User: The target is an MmcQ/YjbR family DNA-binding protein from Actinomycetes.

Target sequence: MATWDDVRRIALGLPDVAETRPGEWRAPRGLVVWERPLRKADLEFLGDDAPTGPILGARTPDVETQQALVTEEPEVFFVTPHFHGYPGVLVLLDAIDADRLEELVVEAWSTRVPAKVAGPVVAERARLARERADRGP

Starting nanobody, numbered sequentially: EVQLVESGGGLVQTGGSLRLSCTASGSIFYFITMGWYRQVPGTQYELVAGIRRDGSIKYEDSVKGRFTISRDNAKNTLYLQMNSLKPEDTGMYYCAGRRKGSTRFSWGQGTQVTVSS

Structure prediction before any mutation:
């Protein structure tokens, strides 16, 4: 289970990210992640099925990635019609662990900075993930 | 999985009318919520009108009195009657339907509405 302190720590630890307004974390090319409580229209659409708890919005590389997250991990990720065709996803903060949150935030950030800024960070994280898998449980 | 297909869009003059249809490949009875959404290029989708299975209806303020949403379970079709059209109504219109117990929803391909001066 992740917290807003985890979101803030991870986002602000990435190059060129700032909290430009309370609950909005941006990089030079735009919004990376943000606090996104359900709006009135969302609640009207979802009715009694509306998720509860803190909700994070996160940029995705594309709509295909949004759809894959929602399909493969529906207990963590969802969208509303407002997000259709928009490369972003809603995240149930109480359902995501901190390591998964970091992966999500880094990927969101990588879409909002130049490739020369993103590349080294993404490559280092992929290397560390491979080392963890090779060590096994 | 139920597929949704929108039709009935087109070019119409200010003050004109269009009727949009959203036909499902299966029963719409199981959709607890259905709605019409529209996008002006460069924006996200906004609710135009929603209808629940219990009959409750919601309209965006800018369309109240001009648009009417309805559903026909026998034809598995959702409708949007659009009267007194304005250039501001121009956009891509999509229908969406959601079953009870999930945030997952079905979404159509869209139909373009263009209202000329």
């Amino acid at each position: 289970m992740a917290t807003w302190d985890d979101v803030r720590r991870i986002a602000l630890g990435l190059p060129d990210v700032a909290e430009t307004r309370p609950g909005e974390w941006r990089a030079p090319r735009g919004l990376v992640v943000w606090e996104r409580p359900l709006r009135k229209a969302d609640l009207e659409f979802l009715g009694d099925d509306a998720p509860t708890g803190p909700i994070l919005g996160a940029r995705t590389p594309d709509v295909e990635t949004q759809q894959a997250l929602v399909t493969e991990e529906p207990e963590v990720f969802f969208v509303t019609p407002h997000f259709h065709g928009y490369p972003g996803v809603l995240v149930l903060l109480d359902a995501i662990d901190a390591d998964r949150l970091e992966e999500l935030v880094v990927e969101a950030w990588s879409t909002r900075v130049p490739a020369k800024v993103a590349g080294p960070v993404v490559a280092e994280r992929a290397r560390l993930a491979r080392e963890r898998a090779d060590r096994g449980p | 999985e139920v597929q949704l297909v929108e039709s009935g869009g087109g070019l119409v003059q200010t003050g004109g009318s269009l009727r949009l249809s959203c036909t499902a490949s299966g029963s719409i009875f199981y959709f607890i919520t259905m709605g019409w959404y529209r996008q002006v290029p460069g924006t996200q989708y906004e609710l135009v009108a929603g209808i629940r299975r219990d009959g409750s209806i919601k309209y965006e303020d800018s369309v109240k009195g001009r648009f009417t949403i309805s559903r026909d379970n026998a034809k598995n079709t959702l409708y949007l009657q659009m009267n007194s059209l304005k250039p501001e109504d121009t956009g891509m219109y999509y229908c969406a339907g959601r079953r009870k117990g999930s945030t997952r929803f079905s979404w159509g391909q869209g139909t373009q509405v263009t209202v000329s001066s």

Advisor: All structures and outcomes here are computed predictions, not measurements.

User: What do Arg99Leu, Thr103Phe, Arg104Asn and Phe105Tyr do to the nanobody's CDR3?

Advisor: Predicted affinity decreases sharply. In the baseline, Thr103 rests against target Leu46, Pro51 and Phe78, and Phe105 against target Phe45, Val79, Thr80 and Pro81. The mutant cannot be placed reliably, so its contacts are unknown.

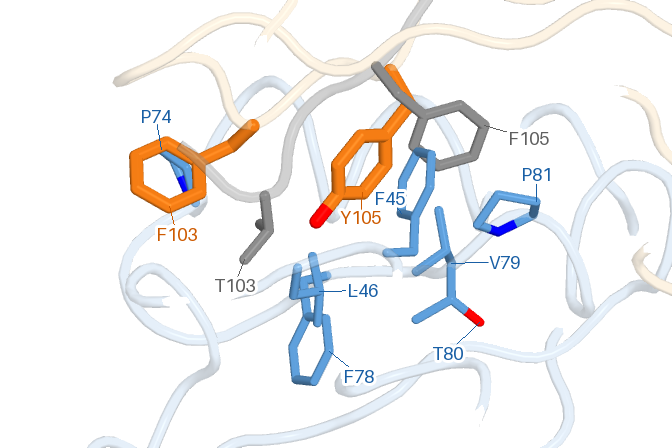
Thr103Phe and Phe105Tyr overlaid on the baseline pose near target Phe45 and Phe78, with old side chains gray, new ones orange and target residues blue. Only one of the repeated predictions is pictured each time, with dashes for its possible hydrogen bonds; a bond that most other predictions lack is treated as absent in the text.

User: And Thr33Pro, Arg52Ala, Gly101Glu and Phe105Trp?

Advisor: This mutant ranks far worse, with no dependable pose. Thr33 and Arg52 originally hydrogen-bond to the target backbone at Phe45 and Glu44, which proline and alanine side chains cannot do. Glu101 might also repel target Asp49.

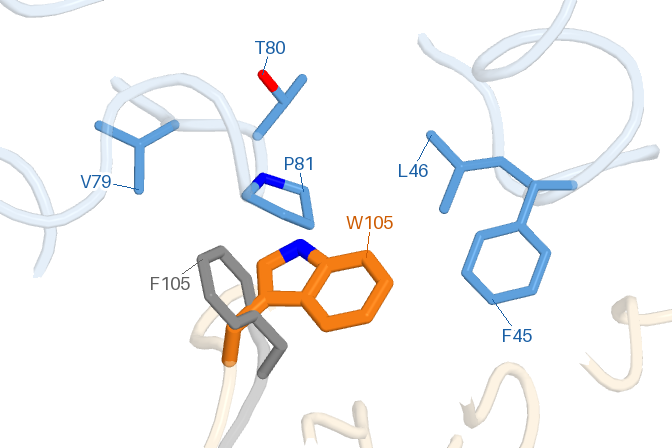
Phe105Trp beside target Phe45 and Pro81.

User: What about Lys58Val, Arg99Gln, Thr103Val and Phe105Asn?

Advisor: It is a much poorer predicted binder, and its position is uncertain. Valine cannot keep Lys58's salt bridge to target Glu44, and small, polar Asn105 probably suits the hydrophobic patch poorly.

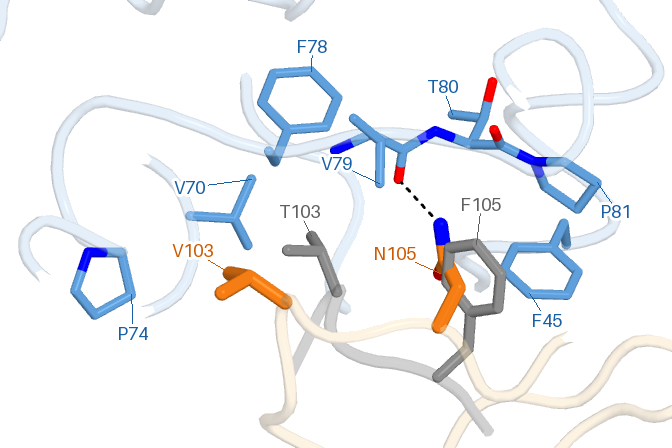
Phe105Asn and Thr103Val near target Phe45 and Phe78.

User: What does Arg104Glu do alone?

Advisor: It ranks worse. Arg104 lies against target Val70, whereas the shorter glutamate finds no lasting partner. That lost packing may explain the drop.

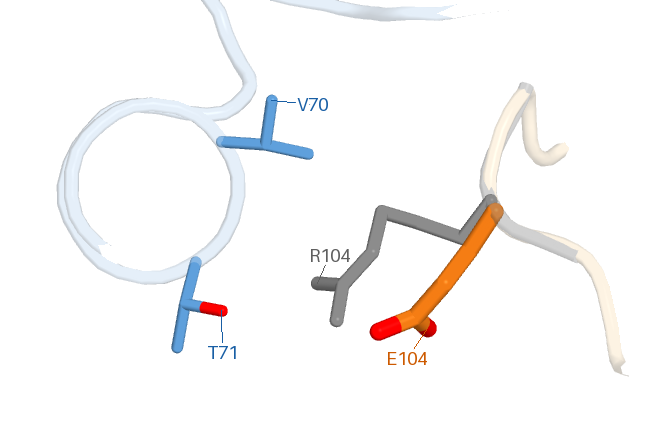
Arg104Glu near target Val70 and Thr71.

User: How do Thr33Asp, Lys58Glu, Thr103Asn and Phe105Tyr fare?

Advisor: They underperform badly in silico. No trustworthy pose emerges, but replacing target Glu44's lysine partner with another acid could turn attraction into repulsion.

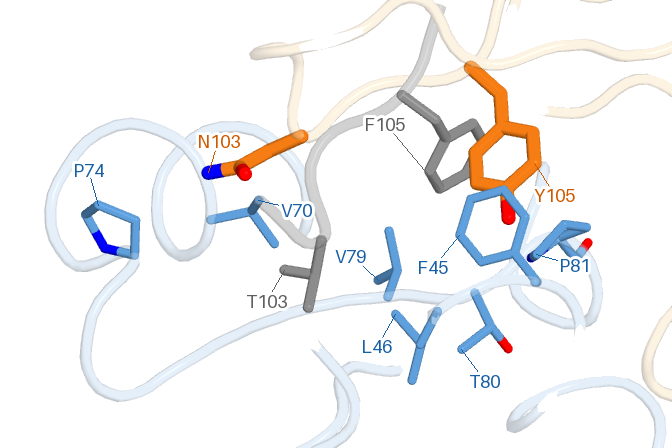
Phe105Tyr and Thr103Asn near target Phe45 and Leu46.

User: And Ala96Ser, Arg98Lys, Arg99Gly and Phe105Ile?

Advisor: The mutant is predicted to bind far more weakly, with its placement unresolved. Arg98 forms a salt bridge with target Asp49 and hydrogen-bonds to the backbone of target Phe45 and Leu46. Lysine keeps the charge but may not span that network.

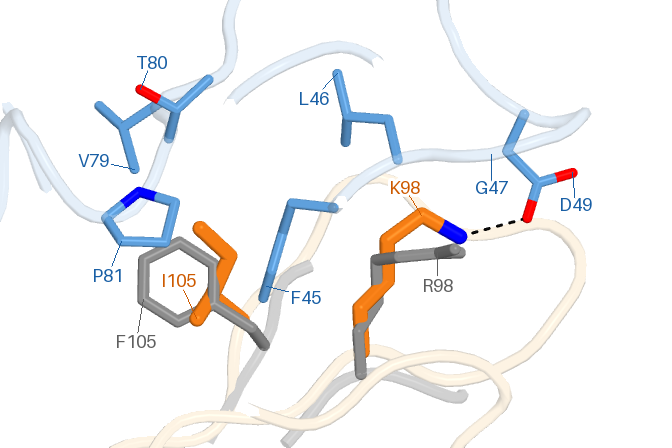
Arg98Lys and Phe105Ile near target Phe45, Leu46 and Asp49.

User: What about Lys58Asn, in CDR2?

Advisor: Predicted affinity increases, making this the new baseline. Asparagine still touches target Glu44 and trades the salt bridge for a hydrogen bond. A short, neutral side chain apparently suffices here.

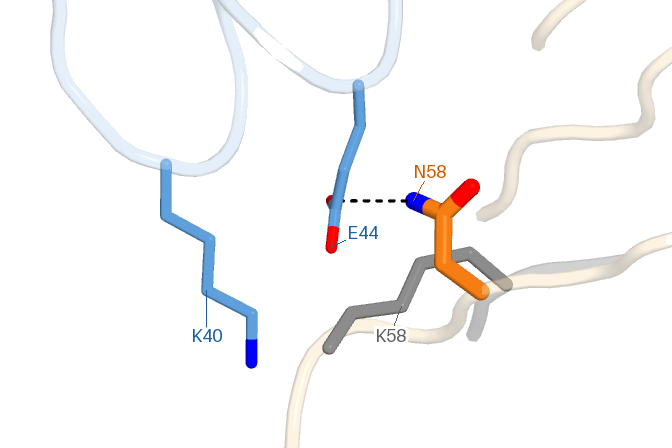
Lys58Asn near target Lys40 and Glu44.

User: What if Thr33Ser, Ile57Thr, Thr103Phe and Arg104Glu are added?

Advisor: The mutant ranks better, and all four substitutions carry forward. Ser33 keeps the hydrogen bond to target Phe45's backbone, while position 57 stays off the interface. Phe103 retains threonine's contacts and also reaches target Asp49, and Glu104 hydrogen-bonds to target Thr71. Nanobody Phe105 gains target Leu46, though nanobody Ala96 loses target Phe45.

An aromatic ring plausibly fills the Leu46, Pro51 and Phe78 patch better, but no substitution can take sole credit. Arg104Glu ranks worse alone, so its effect may depend on its neighbours.

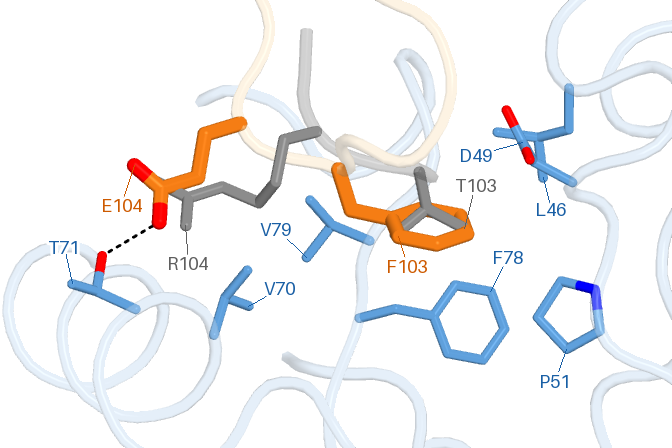
Thr103Phe and Arg104Glu near target Leu46, Pro51, Thr71 and Phe78.

User: How about Asn58His, Gly97Val, Arg98Thr and Arg99Tyr?

Advisor: Predicted affinity falls steeply. His58 still meets target Glu44, and positions 97 and 99 contribute little before or after. Thr98 touches only target Phe45, losing arginine's salt bridge and backbone hydrogen bonds, which is the likeliest cause.

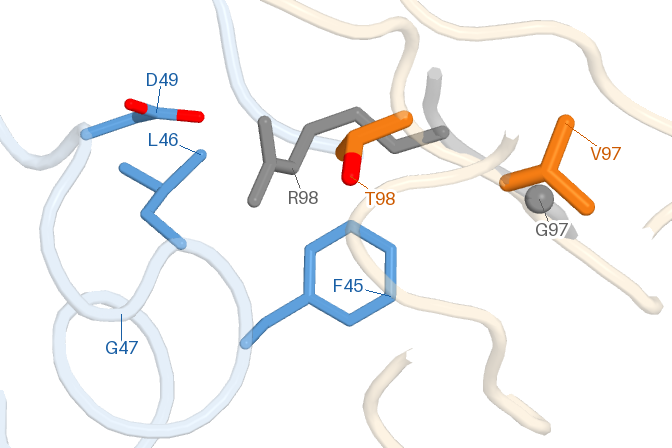
Arg98Thr and Gly97Val near target Phe45 and Asp49.

User: And Phe103Tyr alone?

Advisor: It is a poorer predicted binder. Tyrosine keeps target Leu46, Pro51 and Phe78, and swaps packing against target Asp49 for a hydrogen bond to its backbone. The contacts don't clearly explain the decline, though burying a hydroxyl may cost more than the bond repays.

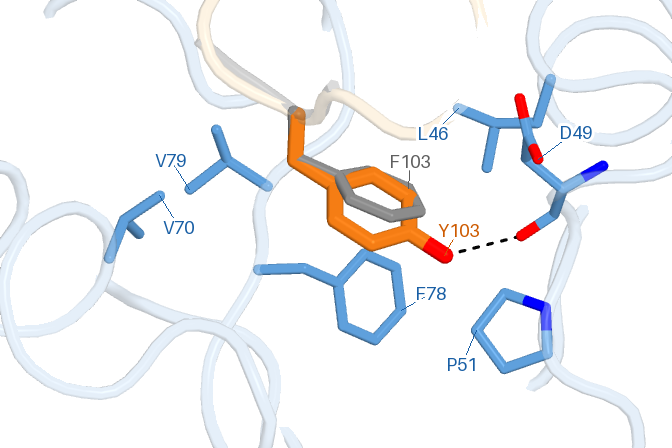
Phe103Tyr among target Leu46, Asp49, Pro51 and Phe78.

User: What do Ser33Arg, Gly101Lys, Glu104Gln and Phe105Asp do?

Advisor: They rank far worse, leaving no credible pose. Asp105 would put a charge on the hydrophobic surface that phenylalanine covers, and Arg33 may be too large for serine's spot beside target Phe45.

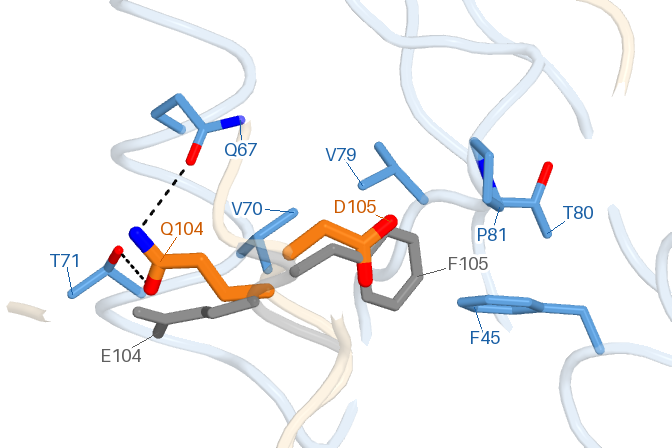
Phe105Asp and Glu104Gln near target Phe45, Thr71 and Pro81.

User: What about Phe29Tyr, Ile32Asp, Ser33Thr and Phe103Arg?

Advisor: The ranking is about the same, so the baseline stays. Arg103 keeps target Leu46, Pro51 and Phe78, presumably using its long hydrocarbon stem, and hydrogen-bonds to target Pro74's backbone. Thr33 preserves serine's hydrogen bond, and Tyr29 makes no stable contact. However, Asp32 sits near the like-charged target Asp49, and Glu104 loses its bond to target Thr71. Gains and losses may cancel.

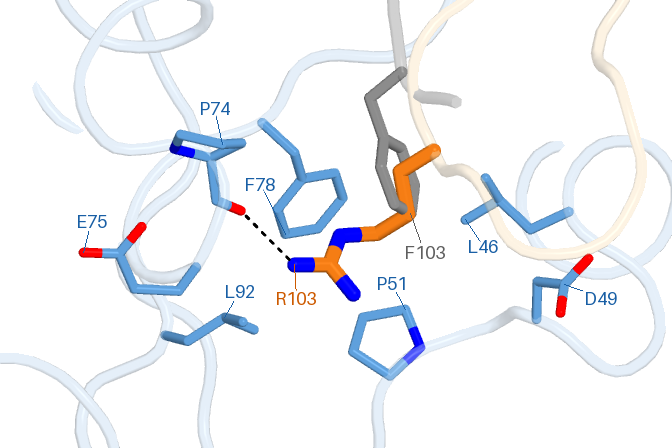
Phe103Arg near target Leu46, Pro51, Pro74 and Phe78.

User: And Ser33Gly, Arg98His, Phe103Trp and Glu104Gly?

Advisor: This mutant is predicted to bind much more weakly, and its docking is uncertain. The glycines remove side chains that hydrogen-bond to target Phe45 and Thr71, while histidine lacks Arg98's reach.

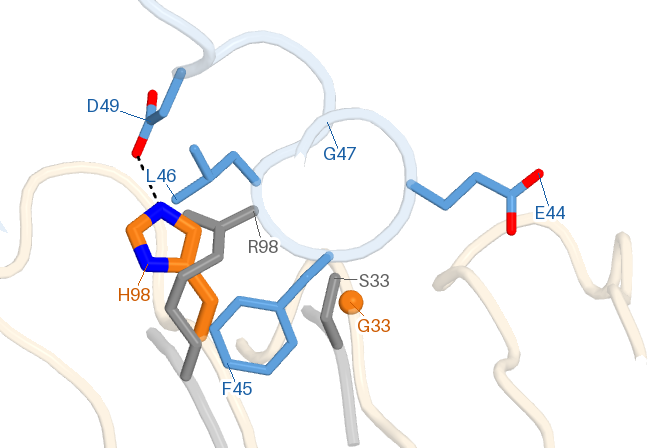
Arg98His and Ser33Gly near target Phe45 and Asp49.

User: How do Ser33Asn, Arg52His, Gly97Arg and Phe103Ser compare?

Advisor: They underperform heavily in silico, without a reliable pose. Serine would cover less of Phe103's patch, and arginine could crowd the place where Gly97 grazes target Phe45.

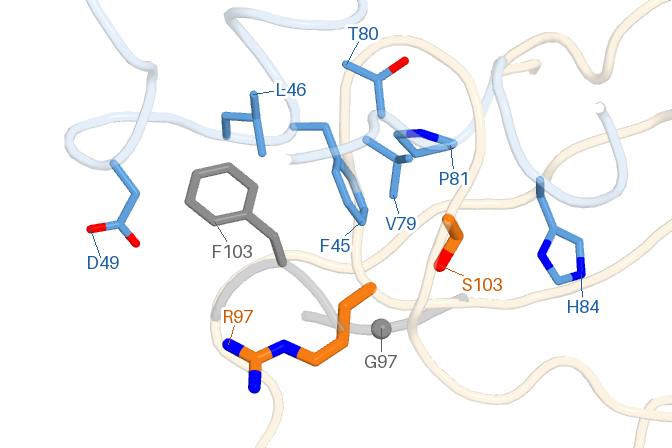
Phe103Ser and Gly97Arg overlaid on the baseline pose near target Phe45 and Leu46.

User: What about Arg98His, Arg99Tyr, Lys100Glu and Phe103Ile?

Advisor: Predicted affinity decreases greatly, and the pose shifts. His98 hydrogen-bonds to target Asp49 but loses the salt bridge and backbone bonds. Glu100 brings a negative charge near that same aspartate, which Tyr99 only brushes. Ile103 leaves its patch for target Pro74.

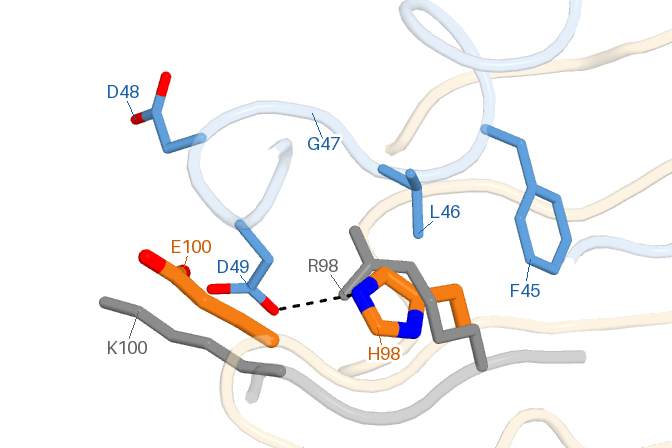
Arg98His and Lys100Glu near target Phe45 and Asp49.

User: And Ser33Ile alone, in CDR1?

Advisor: It ranks far worse. Isoleucine still touches target Phe45 but cannot hydrogen-bond to its backbone. Nanobody Tyr37 also loses target Phe45, Phe105 loses target Leu46, and Glu104 loses its bond to target Thr71. Serine and threonine both make the backbone bond, so a small side chain with a hydroxyl seems important.

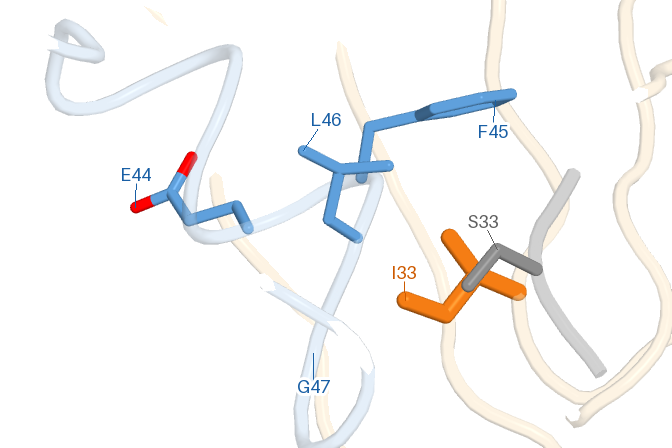
Ser33Ile beside target Glu44, Phe45 and Leu46.

User: What do Arg98Gly, Lys100Asn, Phe103Leu and Phe105His do?

Advisor: The result is a far poorer predicted binder. Gly98 gives up arginine's whole network, and Asn100, like lysine, only skims target Asp49. Leu103 keeps just target Pro51 and Phe78, while His105 loses target Leu46 and Pro81. New contacts from nanobody Tyr94 and Ala96 apparently don't compensate.

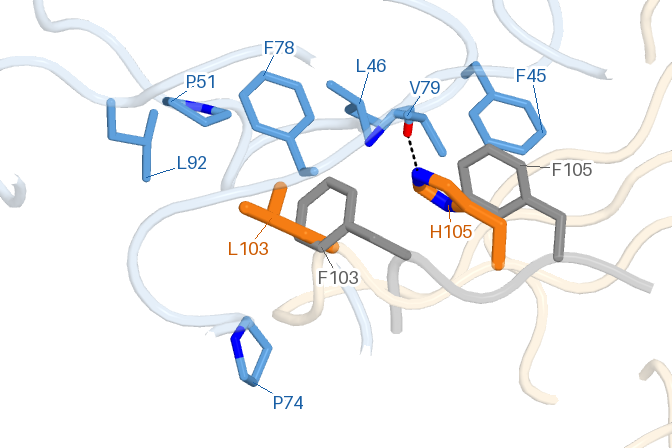
Phe103Leu and Phe105His near target Phe45, Pro51 and Phe78.

User: Which design is best overall?

Advisor: The one carrying Thr33Ser, Ile57Thr, Lys58Asn, Thr103Phe and Arg104Glu. It outperforms the start in silico, with a moderately confident predicted interface.

Final sequence: EVQLVESGGGLVQTGGSLRLSCTASGSIFYFISMGWYRQVPGTQYELVAGIRRDGSTNYEDSVKGRFTISRDNAKNTLYLQMNSLKPEDTGMYYCAGRRKGSFEFSWGQGTQVTVSS

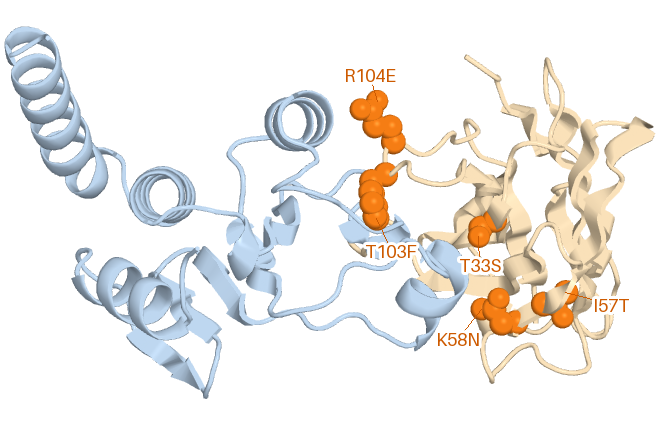
The final complex, with the target pale blue, the nanobody pale orange and substituted side chains as orange spheres.

User: What does this target want from a binder?

Advisor: The predictions favor serine or threonine at nanobody position 33 and arginine at 98, hydrogen-bonding to the target backbone around Phe45, with the arginine also pairing with target Asp49. They favor phenylalanine at 105, over target Phe45 and Pro81, and at 103, over target Leu46, Pro51 and Phe78, where arginine may also serve. Every mutant altering 98 or 105 ranks far worse, though always with other substitutions present.

Asparagine at 58 is preferred to lysine beside target Glu44, and glutamate at 104 reaches target Thr71 only in some combinations. Framework Tyr37, Gln44, Tyr45 and Trp107 together cover target Pro81, His82 and His84, but are never varied.

The predictions argue against isoleucine at 33, tyrosine at 103 and, more tentatively, shortening Arg98, putting polar side chains at 105, or adding acids near target Glu44 and Asp49.